Scientist: The target is a Rid family hydrolase from Maricaulaceae. Its site is an exposed strand with a neighbouring helix and loops.

The target sequence: MKEGPHIWVSGTVAVGEDGQPFAPGDMEAQTRRCLEIIEAALKKLGADMRHVRRTRVFVTDMSAEAQAAFARAHSAVFGDCPPASALYGISALAGPDFLVEVEADAYLAADA

The starting minibinder, 75 residues long: SRFEERARRLEELAAEMMAEYGGIIINMALLERDDGRFYALISLKDPKVAEEAKRRAEEIARELGIEELEIDIYS

Backbone model:
């Protein structure tokens, strides 16, 4: 296998440490929280955010303000290593306080 | 490819688990190991359901014909 192993992380919403929606109404904070949760799963599997090659992002608010908020958080996390990314407007997520859901594909480094 | 075929079955496993355990599962991470075996990490809000969720995921995997899958829980 010429590329390293593939990791797919399922759609992740911004769940706080207390199990409740994190930062209701705040797209930027929720996007960062989704990415923190994804990072935790990747680290358990031996990867980190620089291994992410694709994100698919689902938001319930496609206003210019919300898109900018999403972009600030996404850029801050990925910086020098931006994945291919797609942003989709949808009508609803798992609950009314969730604004964003993120799905990721990552590839571990090949051994050789 | 064989990875793509197995990945589709693994995505269906994730979809069924998320539907059945909505609000309890944070996410699932699916990894293809170097030896071709698969690993699923299920992240849960509440560790009290970990053993049941693992057993249910194993049952769904069998129903979907997914072989050589290791399942672990993170909470």
């Amino acid at each position: 296998m010429k590329e390293g192993p593939h990791i797919w992380v399922s759609g992740t919403v911004a769940v706080g440490e207390d199990g409740q929606p994190f930062a209701p109404g705040d797209m930027e904070a929720q996007t960062r929280r989704c990415l923190e949760i994804i990072e935790a799963a990747l680290k358990k599997l031996g990867a980190d955010m620089r291994h992410v090659r694709r994100t698919r992002v689902f938001v319930t608010d496609m206003s210019a303000e919300a898109q900018a908020a999403f972009a600030r958080a996404h850029s801050a996390v990925f910086g020098d290593c931006p994945p291919a990314s797609a942003l989709y407007g949808i009508s609803a997520l798992a609950g009314p306080d969730f604004l964003v859901e993120v799905e990721a594909d990552a590839y571990l480094a090949a051994d050789a | 490819s064989r990875f793509e075929e197995r990945a589709r079955r693994l995505e269906e496993l994730a979809a069924e688990m998320m539907a059945e355990y909505g609000g309890i599962i944070i996410n699932m991470a699916l990894l293809e190991r170097d030896d071709g075996r698969f690993y699923a990490l299920i992240s849960l809000k509440d560790p009290k359901v970990a053993e049941e969720a693992k057993r249910r995921a194993e049952e769904i995997a069998r129903e979907l014909g997914i072989e050589e899958l290791e399942i672990d829980i993170y909470s």

How do they meet?

Colleague: The structures and binding outcomes are all predictions, with no measurements behind them. The binder's first strand pairs with the target, its Met28, Leu30 and Glu32 making backbone hydrogen bonds to target Ser10, Trp8 and His6. Its first helix covers target His6 and Trp8, while its sheet meets Ile37, Lys44 and Leu45 on the target helix.

Scientist: With that as the current lead, what does changing binder asparagine 27 to glutamine do?

Colleague: It is expected to hurt, so Asn27 stays. On the first strand, asparagine touches target Val9 and hydrogen-bonds to Thr12. Glutamine keeps the bond but trades Val9 for Ile37, suggesting that the longer amide fits less well.

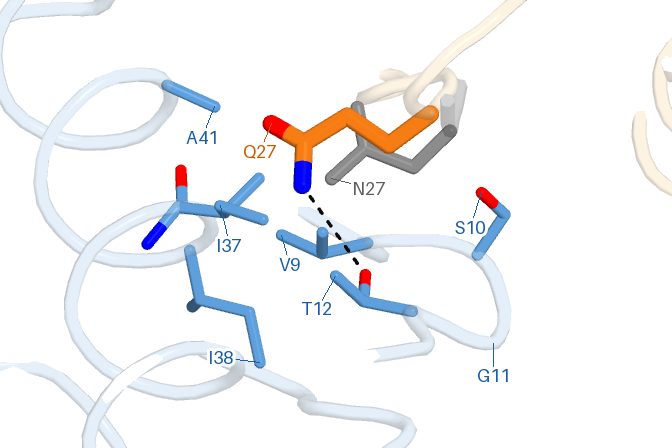
Asparagine 27 (gray) to glutamine (orange), with target residues in blue, including Val9, Thr12 and Ile37. Only one of the repeated predictions is pictured each time, with dashes for its possible hydrogen bonds; the text goes by what most predictions agree on, which may be fewer bonds.

Scientist: And binder leucine 44 to threonine?

Colleague: That is predicted to be tolerated, without a gain, and is not kept. Neither side chain at this second-strand position makes lasting contact with the target.

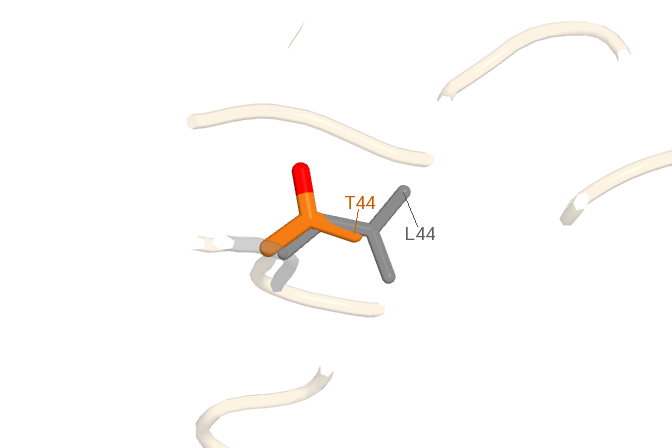
Leucine 44 to threonine, with no target residue near enough to draw.

Scientist: What about binder methionine 28 to tyrosine?

Colleague: This change is expected to help greatly, and it enters the current lead. The backbone bonds to target Ser10 remain, and the ring now rests against Trp8 and Ser10. Binder Phe3 and Ala7 also reach Trp8, and Ala29 meets target Val9, though binder Ala14 and Leu30 stop packing against Trp8 and Lys45 loses its bond to target Gly19. A broad aromatic ring probably helps enclose the tryptophan.

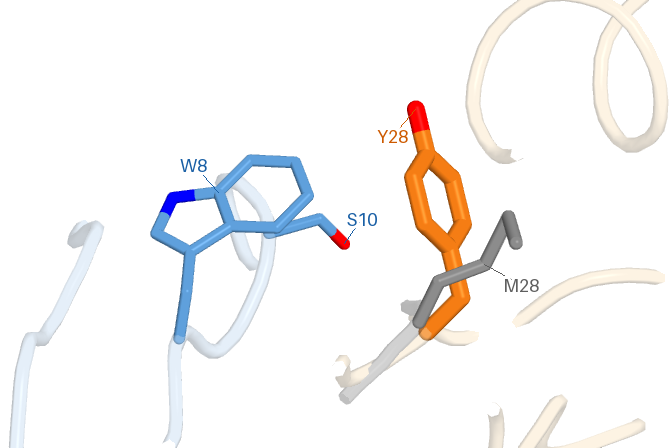
Methionine 28 to tyrosine, beside target Trp8 and Ser10.

Scientist: How does binder phenylalanine 3 to tyrosine fare?

Colleague: It is predicted to be very damaging and is dropped. Phe3, on the first helix, lies against target His6 and Trp8, whereas tyrosine only grazes Trp8. Binder Ala7, Glu11 and Tyr28 lose Trp8 too, although Leu41 gains target Ala41. The added hydroxyl may be hard to accommodate.

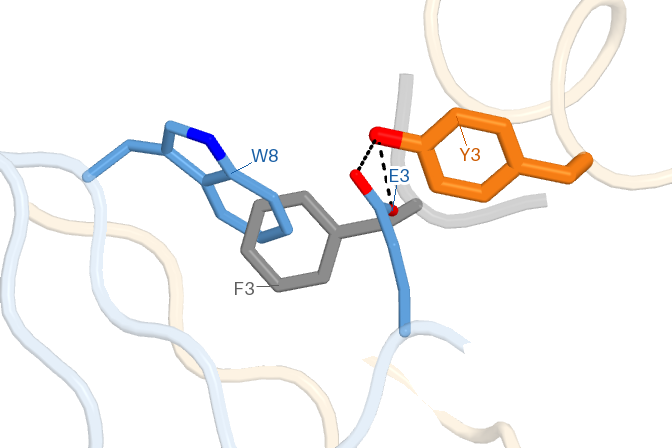
Phenylalanine 3 to tyrosine near target Glu3 and Trp8, with the old binder overlaid on the new pose.

Scientist: Suppose the step is binder glutamate 11 to aspartate?

Colleague: The predicted effect is neutral, and Glu11 remains. This helix residue leans on target Trp8, which the shorter aspartate hardly reaches, while binder Asn27 gains packing against target Thr12. Glutamate's contact seems dispensable.

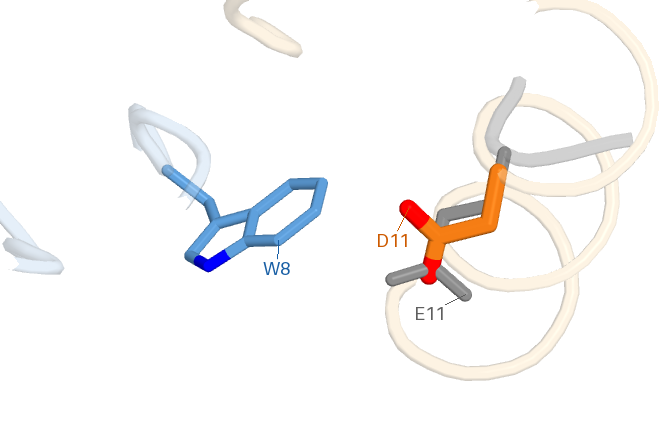
Glutamate 11 to aspartate, beside target Trp8.

Scientist: What happens with binder alanine 29 to isoleucine?

Colleague: Expect it to hurt, so the current lead keeps alanine. From the first strand, Ala29 touches target Val9. Isoleucine adds Ala41 and Leu45, but binder Leu41 loses its own contact with Leu45. The branched side chain may crowd its neighbours where the sheet meets the target helix.

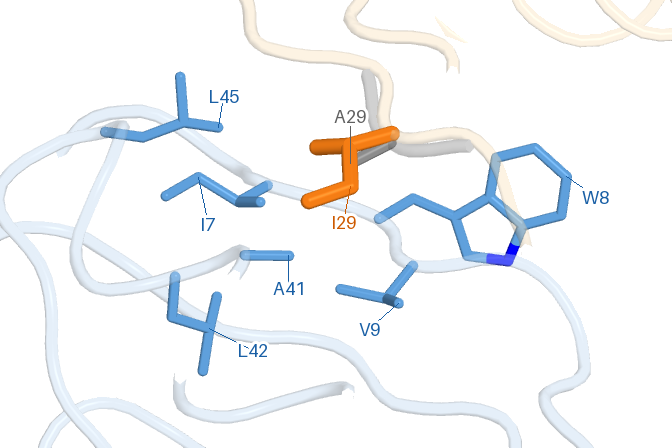
Alanine 29 to isoleucine, among target residues including Val9, Ala41 and Leu45.

Scientist: And binder leucine 30 to serine?

Colleague: Severe damage is predicted, and leucine stays. Leu30 pairs through its backbone with target Trp8, but the serine design cannot be placed reliably, so there are no new contacts to interpret. A small polar residue may support the pairing strand poorly.

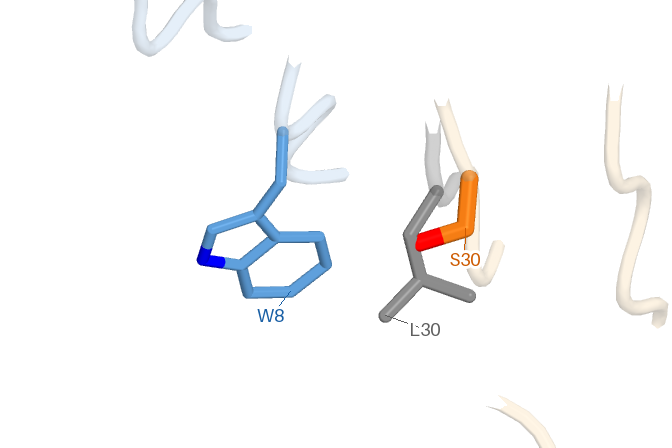
Leucine 30 to serine, near target Trp8.

Scientist: What does binder serine 43 to alanine do?

Colleague: It is predicted to be advantageous and joins Tyr28 in the current lead. Neither residue on this second strand holds a target contact, yet binder Asn27 now settles against target Thr12, and binder Leu31 against target Leu45. Any benefit is probably indirect, perhaps from better packing within the binder once the hydroxyl is gone.

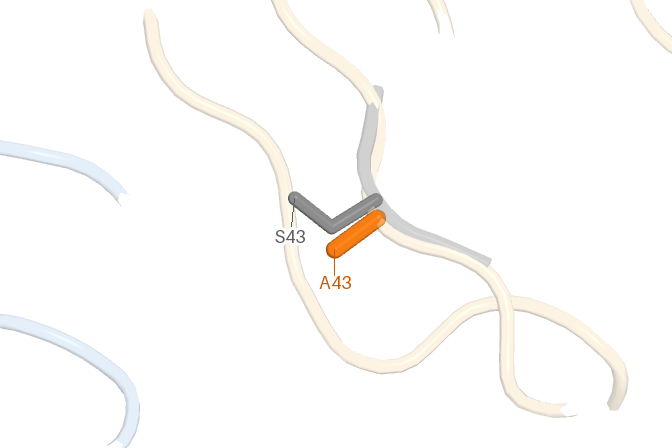
Serine 43 to alanine, with no target residue close enough to show.

Scientist: With Ala43 present, how does binder phenylalanine 3 to tyrosine fare?

Colleague: Again it is expected to hurt badly, and Phe3 stays. Tyrosine keeps target Trp8 this time but loses His6. Binder Ala7 and Glu11 come off Trp8, and Asn27 loses its packing against target Thr12. Binder Lys45 regains its bond to target Gly19, apparently too little to compensate.

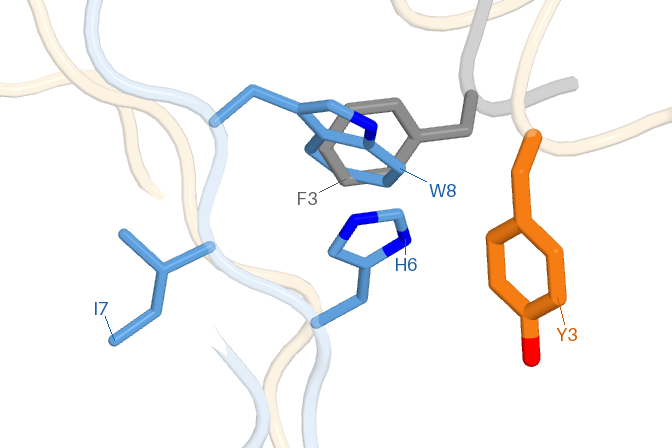
Phenylalanine 3 to tyrosine, beside target His6, Ile7 and Trp8.

Scientist: And binder asparagine 27 to glutamine on this background?

Colleague: Here it is predicted to be highly damaging and is discarded. Asparagine both bonds to and rests against target Thr12. Glutamine keeps the bond, touches Ile37 and bonds to its backbone, but binder Leu31 loses target Leu45 and binder Lys45 loses target Val15. The longer reach seems to come at the expense of fit elsewhere.

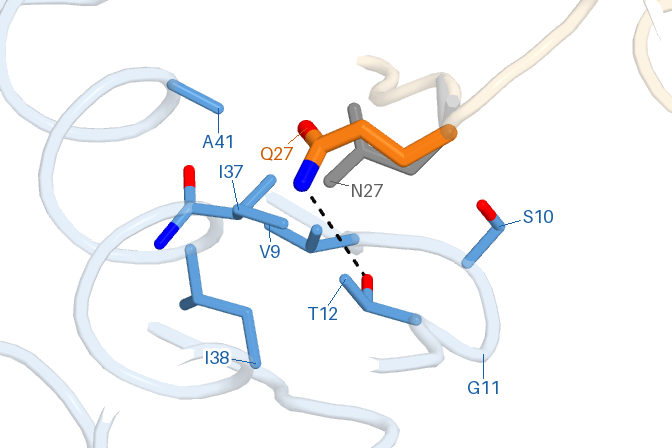
Asparagine 27 to glutamine, among target residues including Thr12 and Ile37.

Scientist: What about binder leucine 44 to threonine now?

Colleague: This time it is expected to hurt greatly, so leucine remains. Neither residue engages the target steadily, yet binder Glu11 and Tyr28 lose target Trp8 and Asn27 loses its packing against Thr12, while Lys45 gains target Gly19. The contacts don't explain why the same change is tolerated earlier; its effect may depend on the neighbouring Ala43.

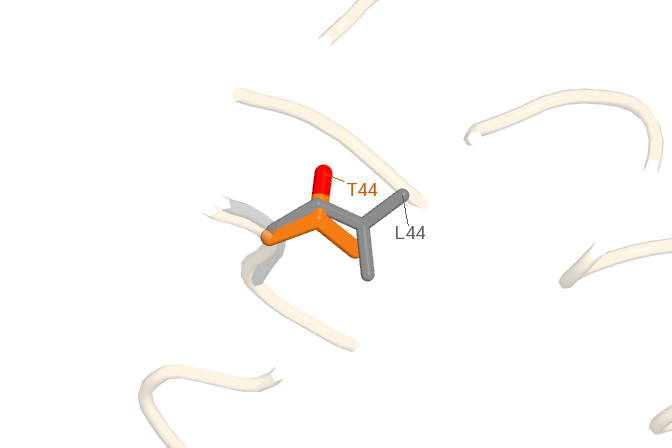
Leucine 44 to threonine, with no target residue within drawing range.

Scientist: How about binder glutamate 32 to glutamine?

Colleague: Little difference is expected, and the current lead stands. Both residues pair with target His6 through the backbone, a bond that needs no side-chain charge.

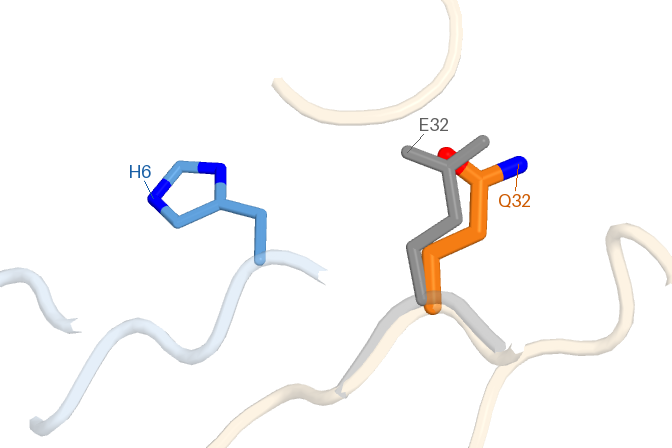
Glutamate 32 to glutamine, beside target His6.

Scientist: What if the step is binder leucine 30 to glutamine?

Colleague: That is predicted to be very damaging and is not carried forward. The backbone bond to target Trp8 survives, but the binder shifts. Its Ile26 gains target Val15 and its Glu32 adds contacts with His6 and Trp8, while Phe3 leaves His6, and Ala7 and Glu11 leave Trp8. Together with serine, this suggests that a hydrophobic side chain here helps position the helix over the strand.

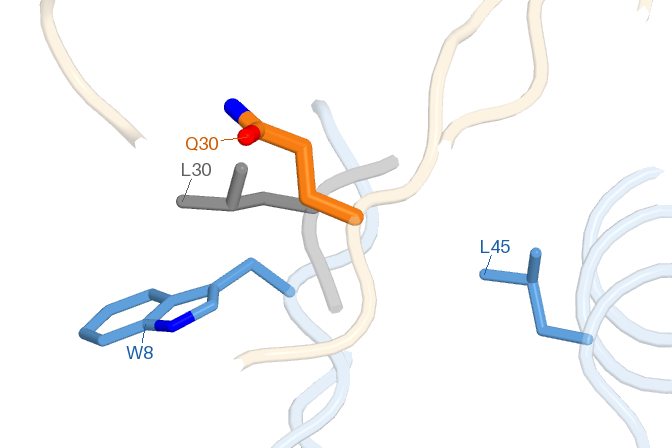
Leucine 30 to glutamine, with target Trp8 and Leu45.

Scientist: And binder arginine 33 to glutamate?

Colleague: The charge reversal is expected to hurt a great deal, so arginine stays. Arg33, at the end of the first strand, has no persistent target contact. Glutamate touches target Pro5, and the binder moves. Despite new contacts with target Val15, His6 and Ala41, binder Phe3 loses His6, and Ala7 and Glu11 lose Trp8. Added negative charge may be unwelcome beside binder Asp34, already near target Asp111.

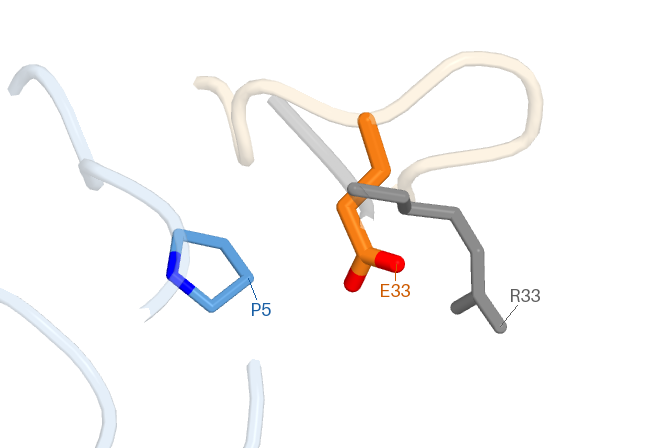
Arginine 33 to glutamate, beside target Pro5.

Scientist: What does binder glutamate 11 to aspartate do in the current lead?

Colleague: Once more it is predicted to be tolerated, and it is not adopted. Glutamate's contact with target Trp8 dwindles to a faint touch, at no evident cost.

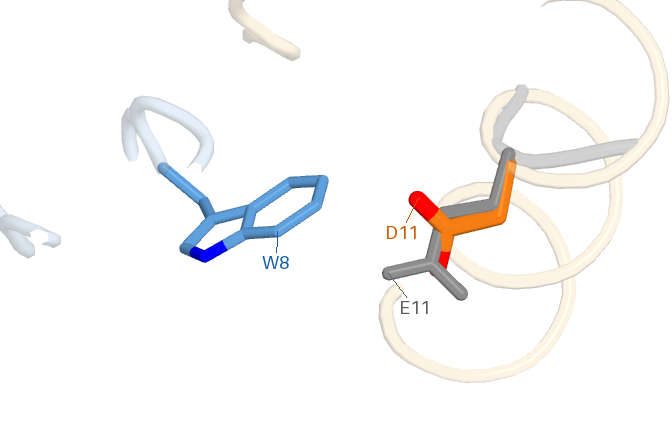
Glutamate 11 to aspartate, near target Trp8.

Scientist: And binder phenylalanine 3 to lysine?

Colleague: Heavy damage is predicted, so the ring stays. Phenylalanine covers target His6 and Trp8, whereas lysine holds neither. Binder Ala7, Glu11 and Tyr28 also lose Trp8, though Leu30 regains it. A flexible, charged chain is probably a poor substitute for a flat, nonpolar face.

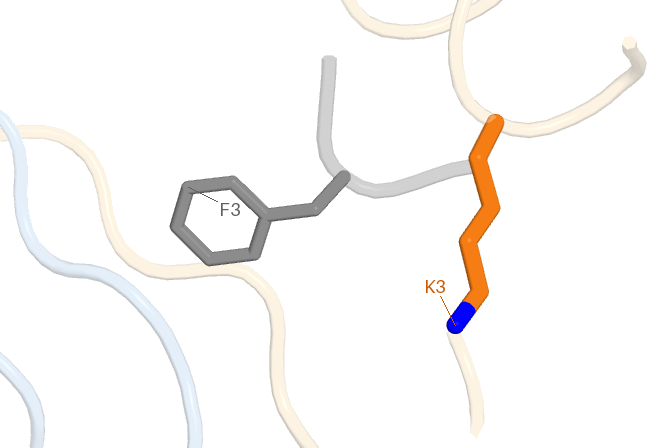
Phenylalanine 3 to lysine, with the old binder overlaid on the new pose and no target residue near enough to draw.

Scientist: Which design comes out best overall?

Colleague: The one carrying methionine 28 to tyrosine and serine 43 to alanine. It is predicted to bind far better than the start, with a confidently modelled interface.

Its sequence: SRFEERARRLEELAAEMMAEYGGIIINYALLERDDGRFYALIALKDPKVAEEAKRRAEEIARELGIEELEIDIYS

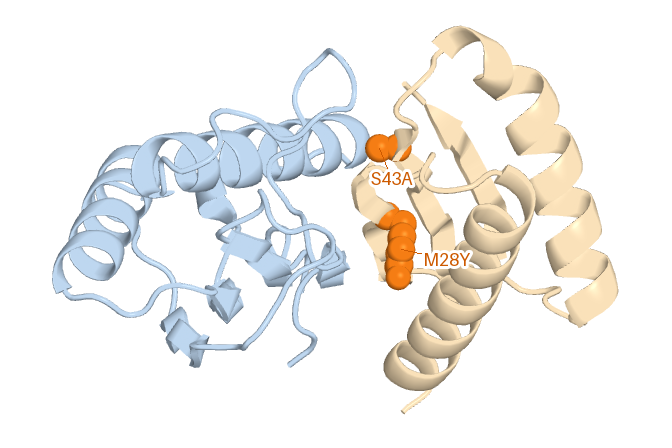
The final complex, with the target pale blue, the binder pale orange, and the changed side chains Tyr28 and Ala43 as orange spheres.

Scientist: So what does this target want from a binder?

Colleague: The predictions favor a strand paired to target Ser10, Trp8 and His6 through binder positions 28, 30 and 32, with Phe3 and Tyr28 placing aromatic rings around Trp8. Binder Ile26, Leu31, Leu41 and Tyr74 supply largely hydrophobic contact with the target helix, though no step varies them.

In the binder, they also favor a short amide at 27, small alanines at 29 and 43, leucines at 30 and 44, and arginine at 33, so residues without target contacts matter too. Aspartate at 11 and glutamine at 32 are tolerated. They argue against tyrosine or lysine at 3, extra bulk at 27 or 29, polar residues at 30, glutamate at 33, and threonine at 44 alongside Ala43.